The target was an HPr family phosphocarrier protein from Eubacteriales, possibly one domain of a longer chain. The binder was a nanobody of 116 residues.

Target sequence: MVSKEFTINNELGLHMRPASLLSQMAAKYQSNITVKYNGKDFNCKSVMLLMTALIKKGSEIELVCDGPDEAEALEALSAFIDSGMGD

Starting nanobody: EVQLVESGGGLVQAGGSLGLSCSASGLTISDYSQGWYRQAPGKQREFVARITRRGRIGYADTVKGRFTISRDNAKNTVYLQMNSLKPEDTAVYYCSSISLSVDLYWGQGTLVTVSS

Here is the predicted structure of the unmutated complex.
């Protein structure tokens, strides 16, 4: 199990476009991938669940990867979050 | 075959400056988001700077005001100008490219050592 914290800098937060792209990338990995926000856990592979989190600009989240490819998943998803997730 | 090749690393005294380059082949950098990362001994790789496909720039708080990312699309090259260097900036610096289809590429890294 590996994890890393991020501040979401997208102007509209984790809205449909970044949420869709993030979940699409997460789906490439076998690991369980969880976004932790405000004491709740959201399946990163589900756009619908990510959208329910209402993650806004400036929000702090924790990305947790747990599985056989957890290190690769965390590296790639971290780079994607850092890249602005398509915004 | 995609390759990202960093250059410009070396030894520099604290307070000094150093310019890094990342030359890309096998991809067109204007179609990708470009990033710089660094990894100090015993630490996780950390984000330093990004320039998005559309040219939006972001920096880690620890380097803001001292480092400048830029790119030259005609030369297919990304740059990191590092000013006011501190011993804490000592690390292997990596460039990265990531597409909207989430293809991720890394360079081999270039070592920057900042001595006091």
């Amino acid at each position: 199990m590996v994890s890393k914290e991020f501040t979401i800098n997208n102007e509209l937060g984790l809205h449909m476009r970044p949420a869709s792209l993030l979940s699409q990338m997460a789906a490439k990995y076998q690991s369980n991938i969880t976004v932790k926000y405000n004491g709740k856990d959201f399946n990163c592979k589900s756009v619908m669940l990510l959208m329910t989190a209402l993650i806004k600009k400036g929000s702090e989240i924790e990305l947790v990867c747990d599985g056989p490819d957890e290190a690769e998943a965390l590296e790639a998803l971290s780079a994607f979050i850092d890249s602005g997730m398509g915004d | 075959e995609v390759q990202l090749v960093e250059s410009g690393g070396g030894l520099v005294q604290a307070g000094g400056s150093l310019g890094l380059s990342c030359s890309a082949s096998g991809l067109t950098i204007s179609d990708y988001s470009q990033g710089w990362y660094r990894q100090a001994p015993g630490k996780q790789r950390e984000f330093v700077a990004r320039i998005t496909r559309r040219g939006r720039i972001g920096y880690a708080d620890t380097v803001k005001g001292r480092f400048t990312i830029s790119r030259d699309n005609a030369k297919n090259t990304v740059y990191l100008q590092m000013n006011s260097l501190k011993p804490e900036d000592t690390a292997v610096y990596y460039c990265s490219s990531i597409s909207l289809s989430v293809d991720l590429y890394w360079g081999q890294g270039t070592l920057v050592t900042v001595s006091s």

The site spanned two helical stretches of the target, R17 to K28 and E75 to S83, along with loop residues including G84, G86 and D87. Numbering here runs sequentially along each chain and follows no antibody scheme. All structures were computed, and every statement about binding is a prediction drawn from a modeled interface, not a measurement.

In the starting model, the nanobody's framework residues Y37 and F47 lay against target D82, with Y37 hydrogen bonding to it, and its R45 formed a salt bridge with target E75. CDR2 reached toward the end of the target chain, while CDR3 lay across the helices. In each round, a script made one or two swaps in the incumbent, the best design so far.

## Round 1: position 50

Swapping R to N at position 50, in CDR2, left predicted binding essentially unchanged. The arginine had rested against target D82 and S83 and hydrogen bonded to the D82 backbone, whereas the shorter asparagine only grazed them. That bond was apparently dispensable. The starting design remained the incumbent.

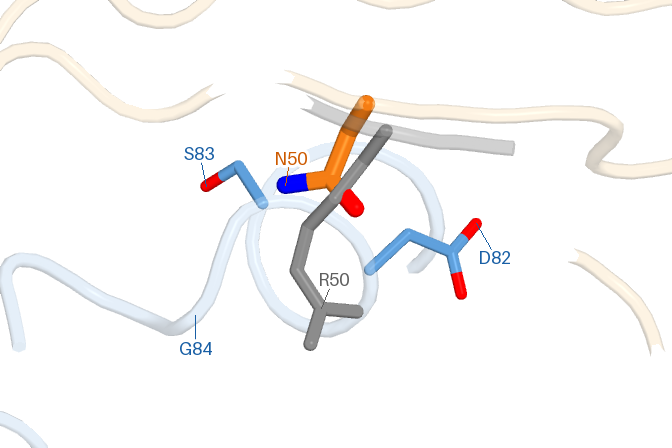
R to N at position 50 near target D82, S83 and G84, with the old side chain gray, the new one orange and target residues blue. Dashes in these pictures mark polar contacts in a single prediction; the text counts only contacts that most of the models share.

## Round 2: position 54

With R to K at position 54, also in CDR2, predicted binding stayed about level. The arginine had no lasting contact with the target, while the lysine settled against target D87. This swap conserved the positive charge, and the added contact brought no clear benefit, so it was not kept.

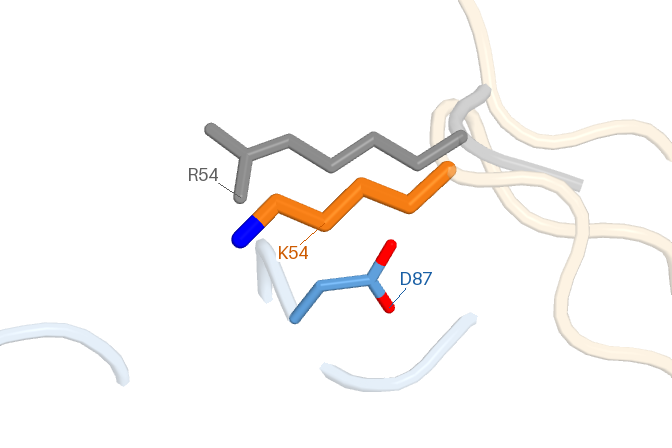
R to K at position 54, with target D87.

## Round 3: position 56

The CDR2 swap R to T at position 56 was computed to be roughly neutral. The arginine's hydrogen bond to the backbone of target D87 disappeared, and the short threonine found no stable partner. Framework W106 also lost contact with target E75. Neither interaction seemed essential, and the incumbent stood.

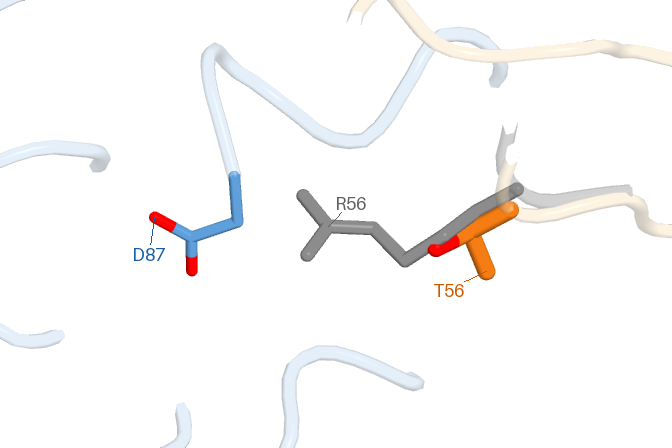
R to T at position 56, with target D87.

## Round 4: positions 50 and 104

Combining R to K at position 50 with L to Q at position 104 gave a poorer predicted binder. In the incumbent, R50 met target D82 and S83, and L104 in CDR3 lay on target A76 and A79. The variant could not be placed reliably on the target. A polar amide may have suited those alanines badly, but the two swaps could not be judged separately. Both were dropped.

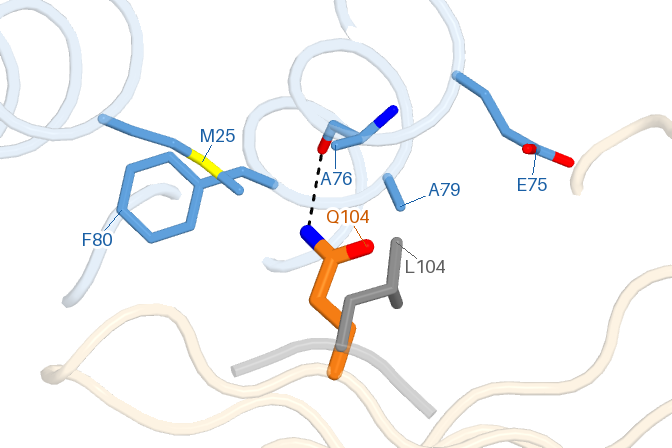
L to Q at position 104, with target M25, E75, A76, A79 and F80.

## Round 5: positions 99 and 100

Two CDR3 swaps, S to R at position 99 and L to V at position 100, together reduced predicted binding. S99 had only brushed target F80, and L100 had skimmed target R17, L21 and G86. The variant's placement was uncertain, and such light contacts did little to explain the loss or single out either swap. Neither was kept.

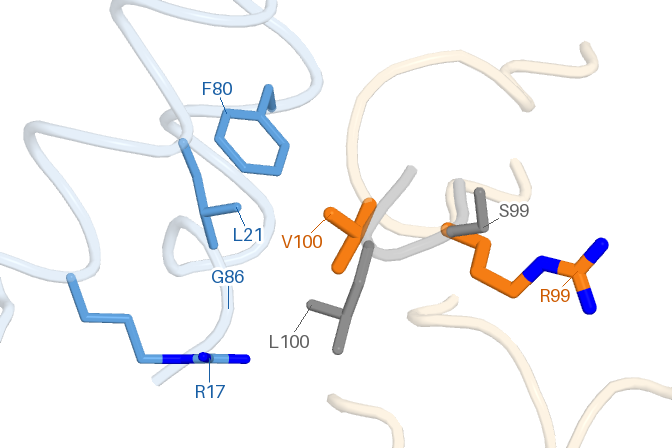
S to R at position 99 and L to V at position 100, with target R17, L21, F80 and G86.

## Round 6: position 104

L to Y at position 104 was predicted to impair binding. Leucine had covered target A76 and A79, but with tyrosine no dependable binding arrangement emerged. The larger, rigid ring may have fitted poorly against that stretch of helix. Leucine stayed.

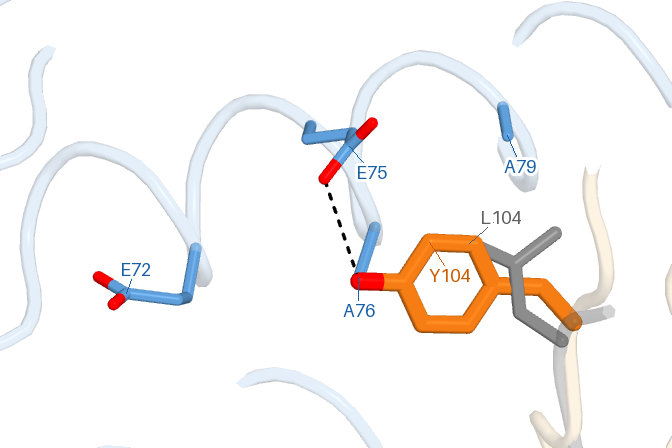
L to Y at position 104, with target E72, E75, A76 and A79.

## Round 7: position 104

Changing L to P at position 104 produced a much poorer predicted binder, which was discarded. The model no longer settled on a position for the nanobody. Proline lacks leucine's reach toward target A76 and A79, and it also restricts the backbone and removes an amide hydrogen, so it may have distorted CDR3 as well.

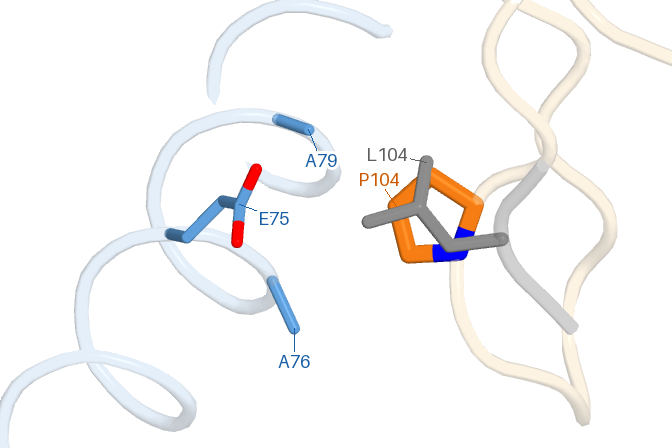
L to P at position 104, with target E75, A76 and A79.

## Round 8: position 98

In CDR3, I to L at position 98 was computed to be unfavorable. Isoleucine had pressed against target F80, while the leucine variant had no trustworthy placement. The two residues are isomers that branch at different carbons, which suggested that shape mattered here as well as hydrophobicity. Isoleucine was retained.

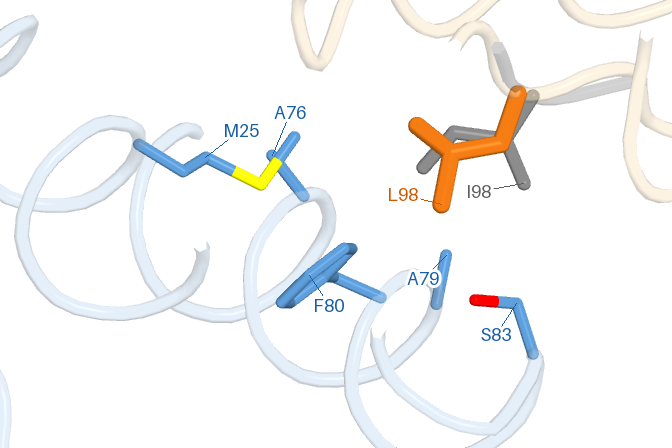
I to L at position 98, with target M25, A76, A79, F80 and S83.

## Round 9: position 99

Predicted binding was reduced by S to V at position 99. Serine had made only glancing contact with target F80, and the valine variant's arrangement was uncertain. The contacts offered no explanation, though a branched side chain might have crowded the loop or altered its backbone preference. The starting design was still the incumbent.

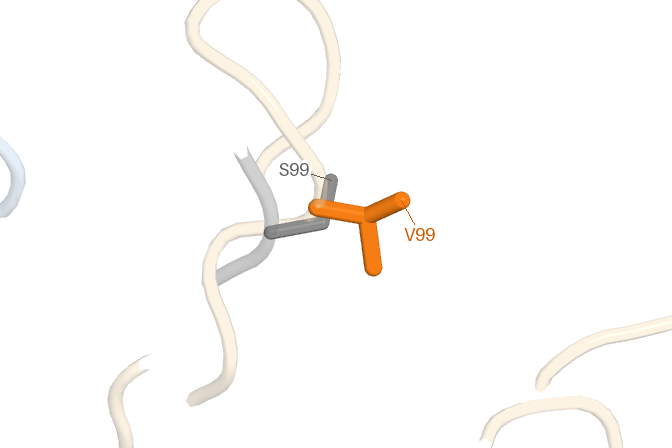
R99's position is not involved in a drawn contact in this view of S to V at position 99, where no target residue lay close enough to show.

## Round 10: position 53

Predicted binding was improved by R to L at position 53, in CDR2. The arginine had sat close to target R17, putting like charges together. Leucine made no persistent target contact, so relief of that repulsion was the likely benefit, although neighboring R54 also gained contact with target D87. This variant became the incumbent.

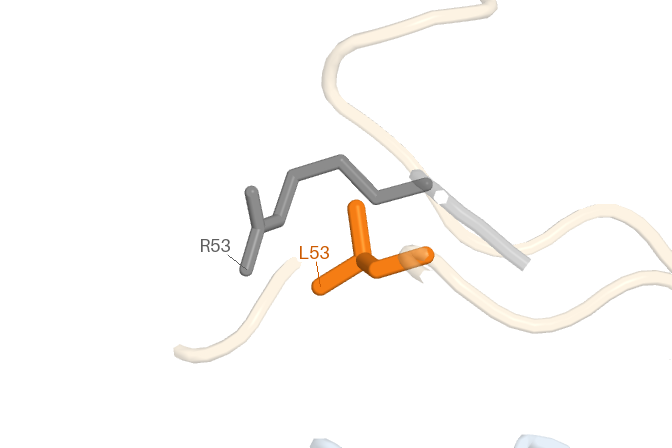
R to L at position 53, with no target residue close enough to be drawn.

## Round 11: position 100

L to F at position 100 made for a poorer predicted binder. In the new incumbent's model, L100 lay against target F80, whereas phenylalanine met target G86 instead. Trading an aromatic partner for a glycine, which has no side chain, plausibly weakened the hydrophobic packing. The swap was set aside.

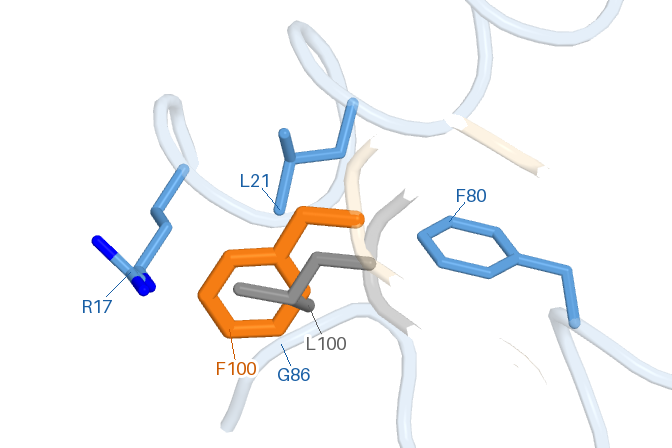
L to F at position 100, with target R17, L21, F80 and G86.

## Round 12: position 50

R to W at position 50 was predicted to impair binding severely. Arginine had fitted alongside target D82 and S83, but the tryptophan variant could not be positioned with confidence. Since asparagine had been tolerated without the hydrogen bond to the D82 backbone, the bulk of the rigid indole was the likelier problem. R50 remained.

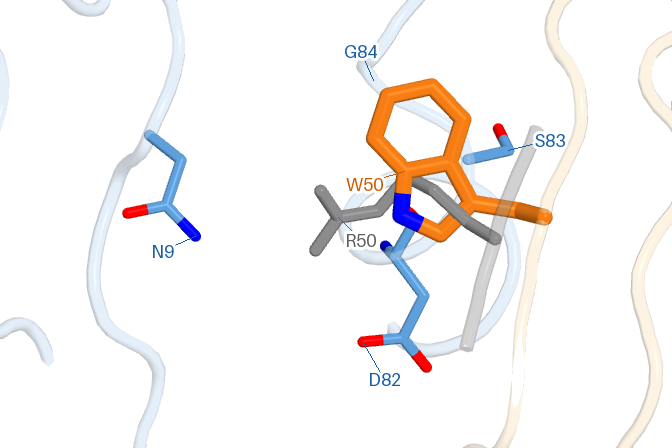
R to W at position 50, with target N9, D82, S83 and G84.

## Round 13: position 33

In CDR1, S to A at position 33 yielded a better predicted binder. Both side chains sat against target S83, so the contacts alone did not explain the gain. Removing a hydroxyl may have spared the cost of burying a polar group in a tight space. A33 joined L53 in the incumbent.

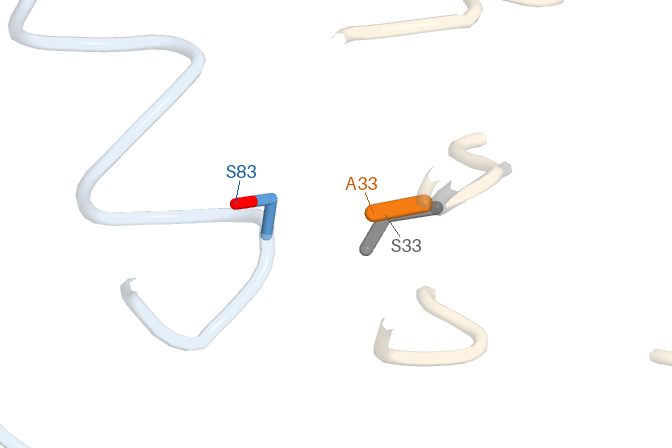
S to A at position 33, with target S83.

## Round 14: position 102

The CDR3 swap V to Y at position 102 was computed to be favorable. The incumbent's valine had contacted target M25. Tyrosine kept that contact, reached target F80 and hydrogen bonded to the backbone of target L21. Elsewhere, hydrogen bonds were lost between the nanobody's S101 backbone and target K28, and between its W106 and target E75. Fuller coverage of the hydrophobic patch, with the new bond, apparently outweighed them, and Y102 was carried forward.

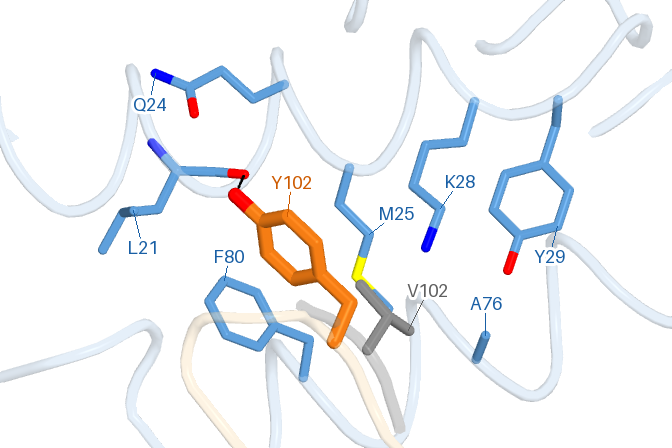
V to Y at position 102, with target residues including L21, Q24, M25, K28 and F80.

## Round 15: positions 99 and 102

Together, S to G at position 99 and Y to F at position 102 improved predicted binding. Glycine, like serine, only grazed target F80. Phenylalanine gave up the hydrogen bond to target L21 but nestled among target L21, Q24, M25 and F80, and the nanobody's R54 gained a backbone-to-backbone hydrogen bond with target D87. A more hydrophobic ring or a freer loop could have helped, but neither swap was tested alone. Both entered the incumbent.

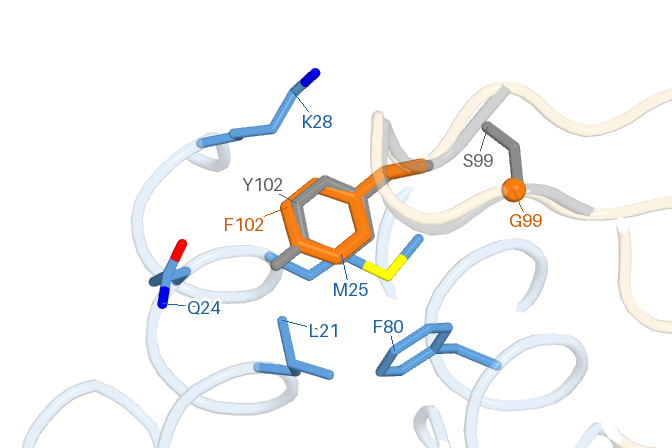
S to G at position 99 and Y to F at position 102, with target L21, Q24, M25, K28 and F80.

## Round 16: positions 98 and 100

Pairing I to G at position 98 with L to Q at position 100 sharply reduced predicted binding. I98 had rested on target A79 and F80, and L100 on target L21. With one side chain removed and the other made polar, no reliable complex emerged. Lost hydrophobic contact was a plausible cause, though each swap's share was unknown. The incumbent was retained.

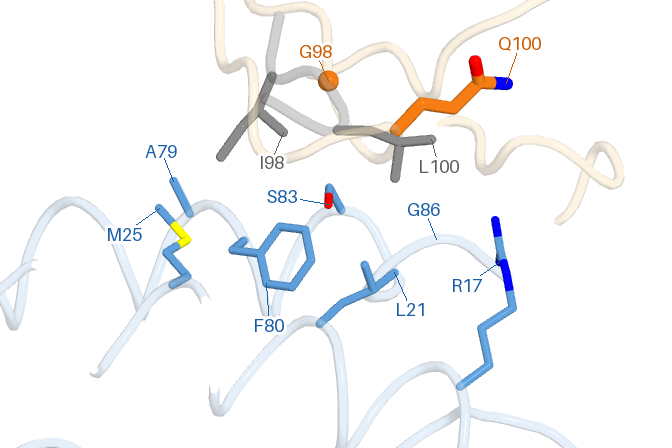
I to G at position 98 and L to Q at position 100, with target residues including L21, M25, A79 and F80.

## Round 17: position 33

A to Y at position 33 was computed to be strongly unfavorable. Tyrosine kept alanine's contact with target S83 and added G86. Elsewhere, R50 gained a hydrogen bond to the target S83 backbone, F102 reached target K28, and L104 met target E75. However, R50 lost its packing against target D82, and R54 lost both its packing and its backbone bond with target D87. The large ring seemed to have shifted the interface into a poorer fit despite the new contacts. Alanine stayed.

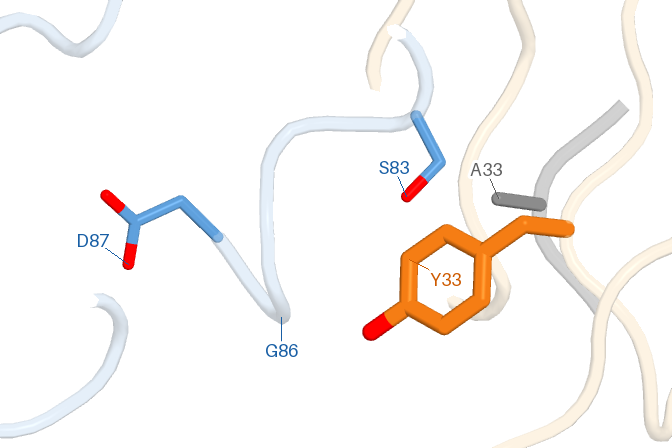
A to Y at position 33, with target S83, G86 and D87.

## The resulting design

The best design was the incumbent from round 15, a far better predicted binder than the start, with a confidently modeled interface. It carried S to A at position 33, R to L at position 53, S to G at position 99 and V to F at position 102.

Final nanobody: EVQLVESGGGLVQAGGSLGLSCSASGLTISDYAQGWYRQAPGKQREFVARITLRGRIGYADTVKGRFTISRDNAKNTVYLQMNSLKPEDTAVYYCSSIGLSFDLYWGQGTLVTVSS

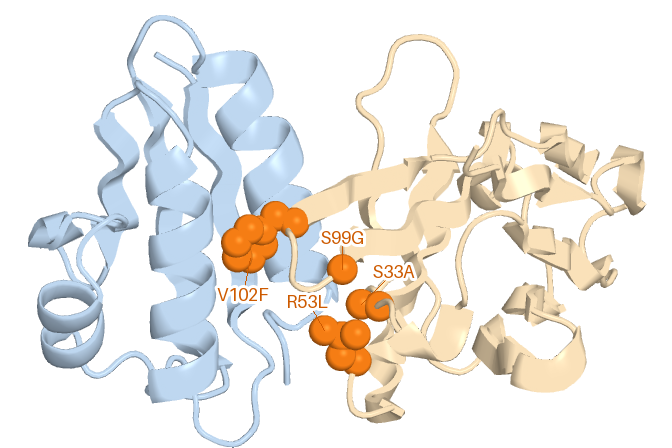
The whole final complex, with the target pale blue, the nanobody pale orange and side chains that differ from the start as orange spheres.

## What the target wanted

The predictions favored hydrophobic CDR3 side chains across the target's helices: isoleucine at 98 on A79 and F80, leucine at 100 on L21, leucine at 104 on A79, and an aromatic ring at 102 over M25 and F80. Shape counted, since leucine at 98, phenylalanine at 100, and tyrosine or proline at 104 all impaired predicted binding. Position 99 fared best when small, although glycine there and phenylalanine at 102 were supported only as a pair.

Around target D82 and S83, the predictions favored alanine at nanobody position 33, accepted arginine or asparagine at 50, and went strongly against the large rings tried at either. The framework's Y37 and F47 against target D82, and R45 paired with target E75, persisted in the final model but were never varied. In CDR2, T52 and R54 hydrogen bonded to the target D87 backbone, and uncharged leucine was preferred to arginine at 53, although R54 still lay near target R17.

Overall, the predictions favored a well-fitted hydrophobic CDR3 and a binder that avoided bulk beside target S83 and positive charge at position 53, facing target R17.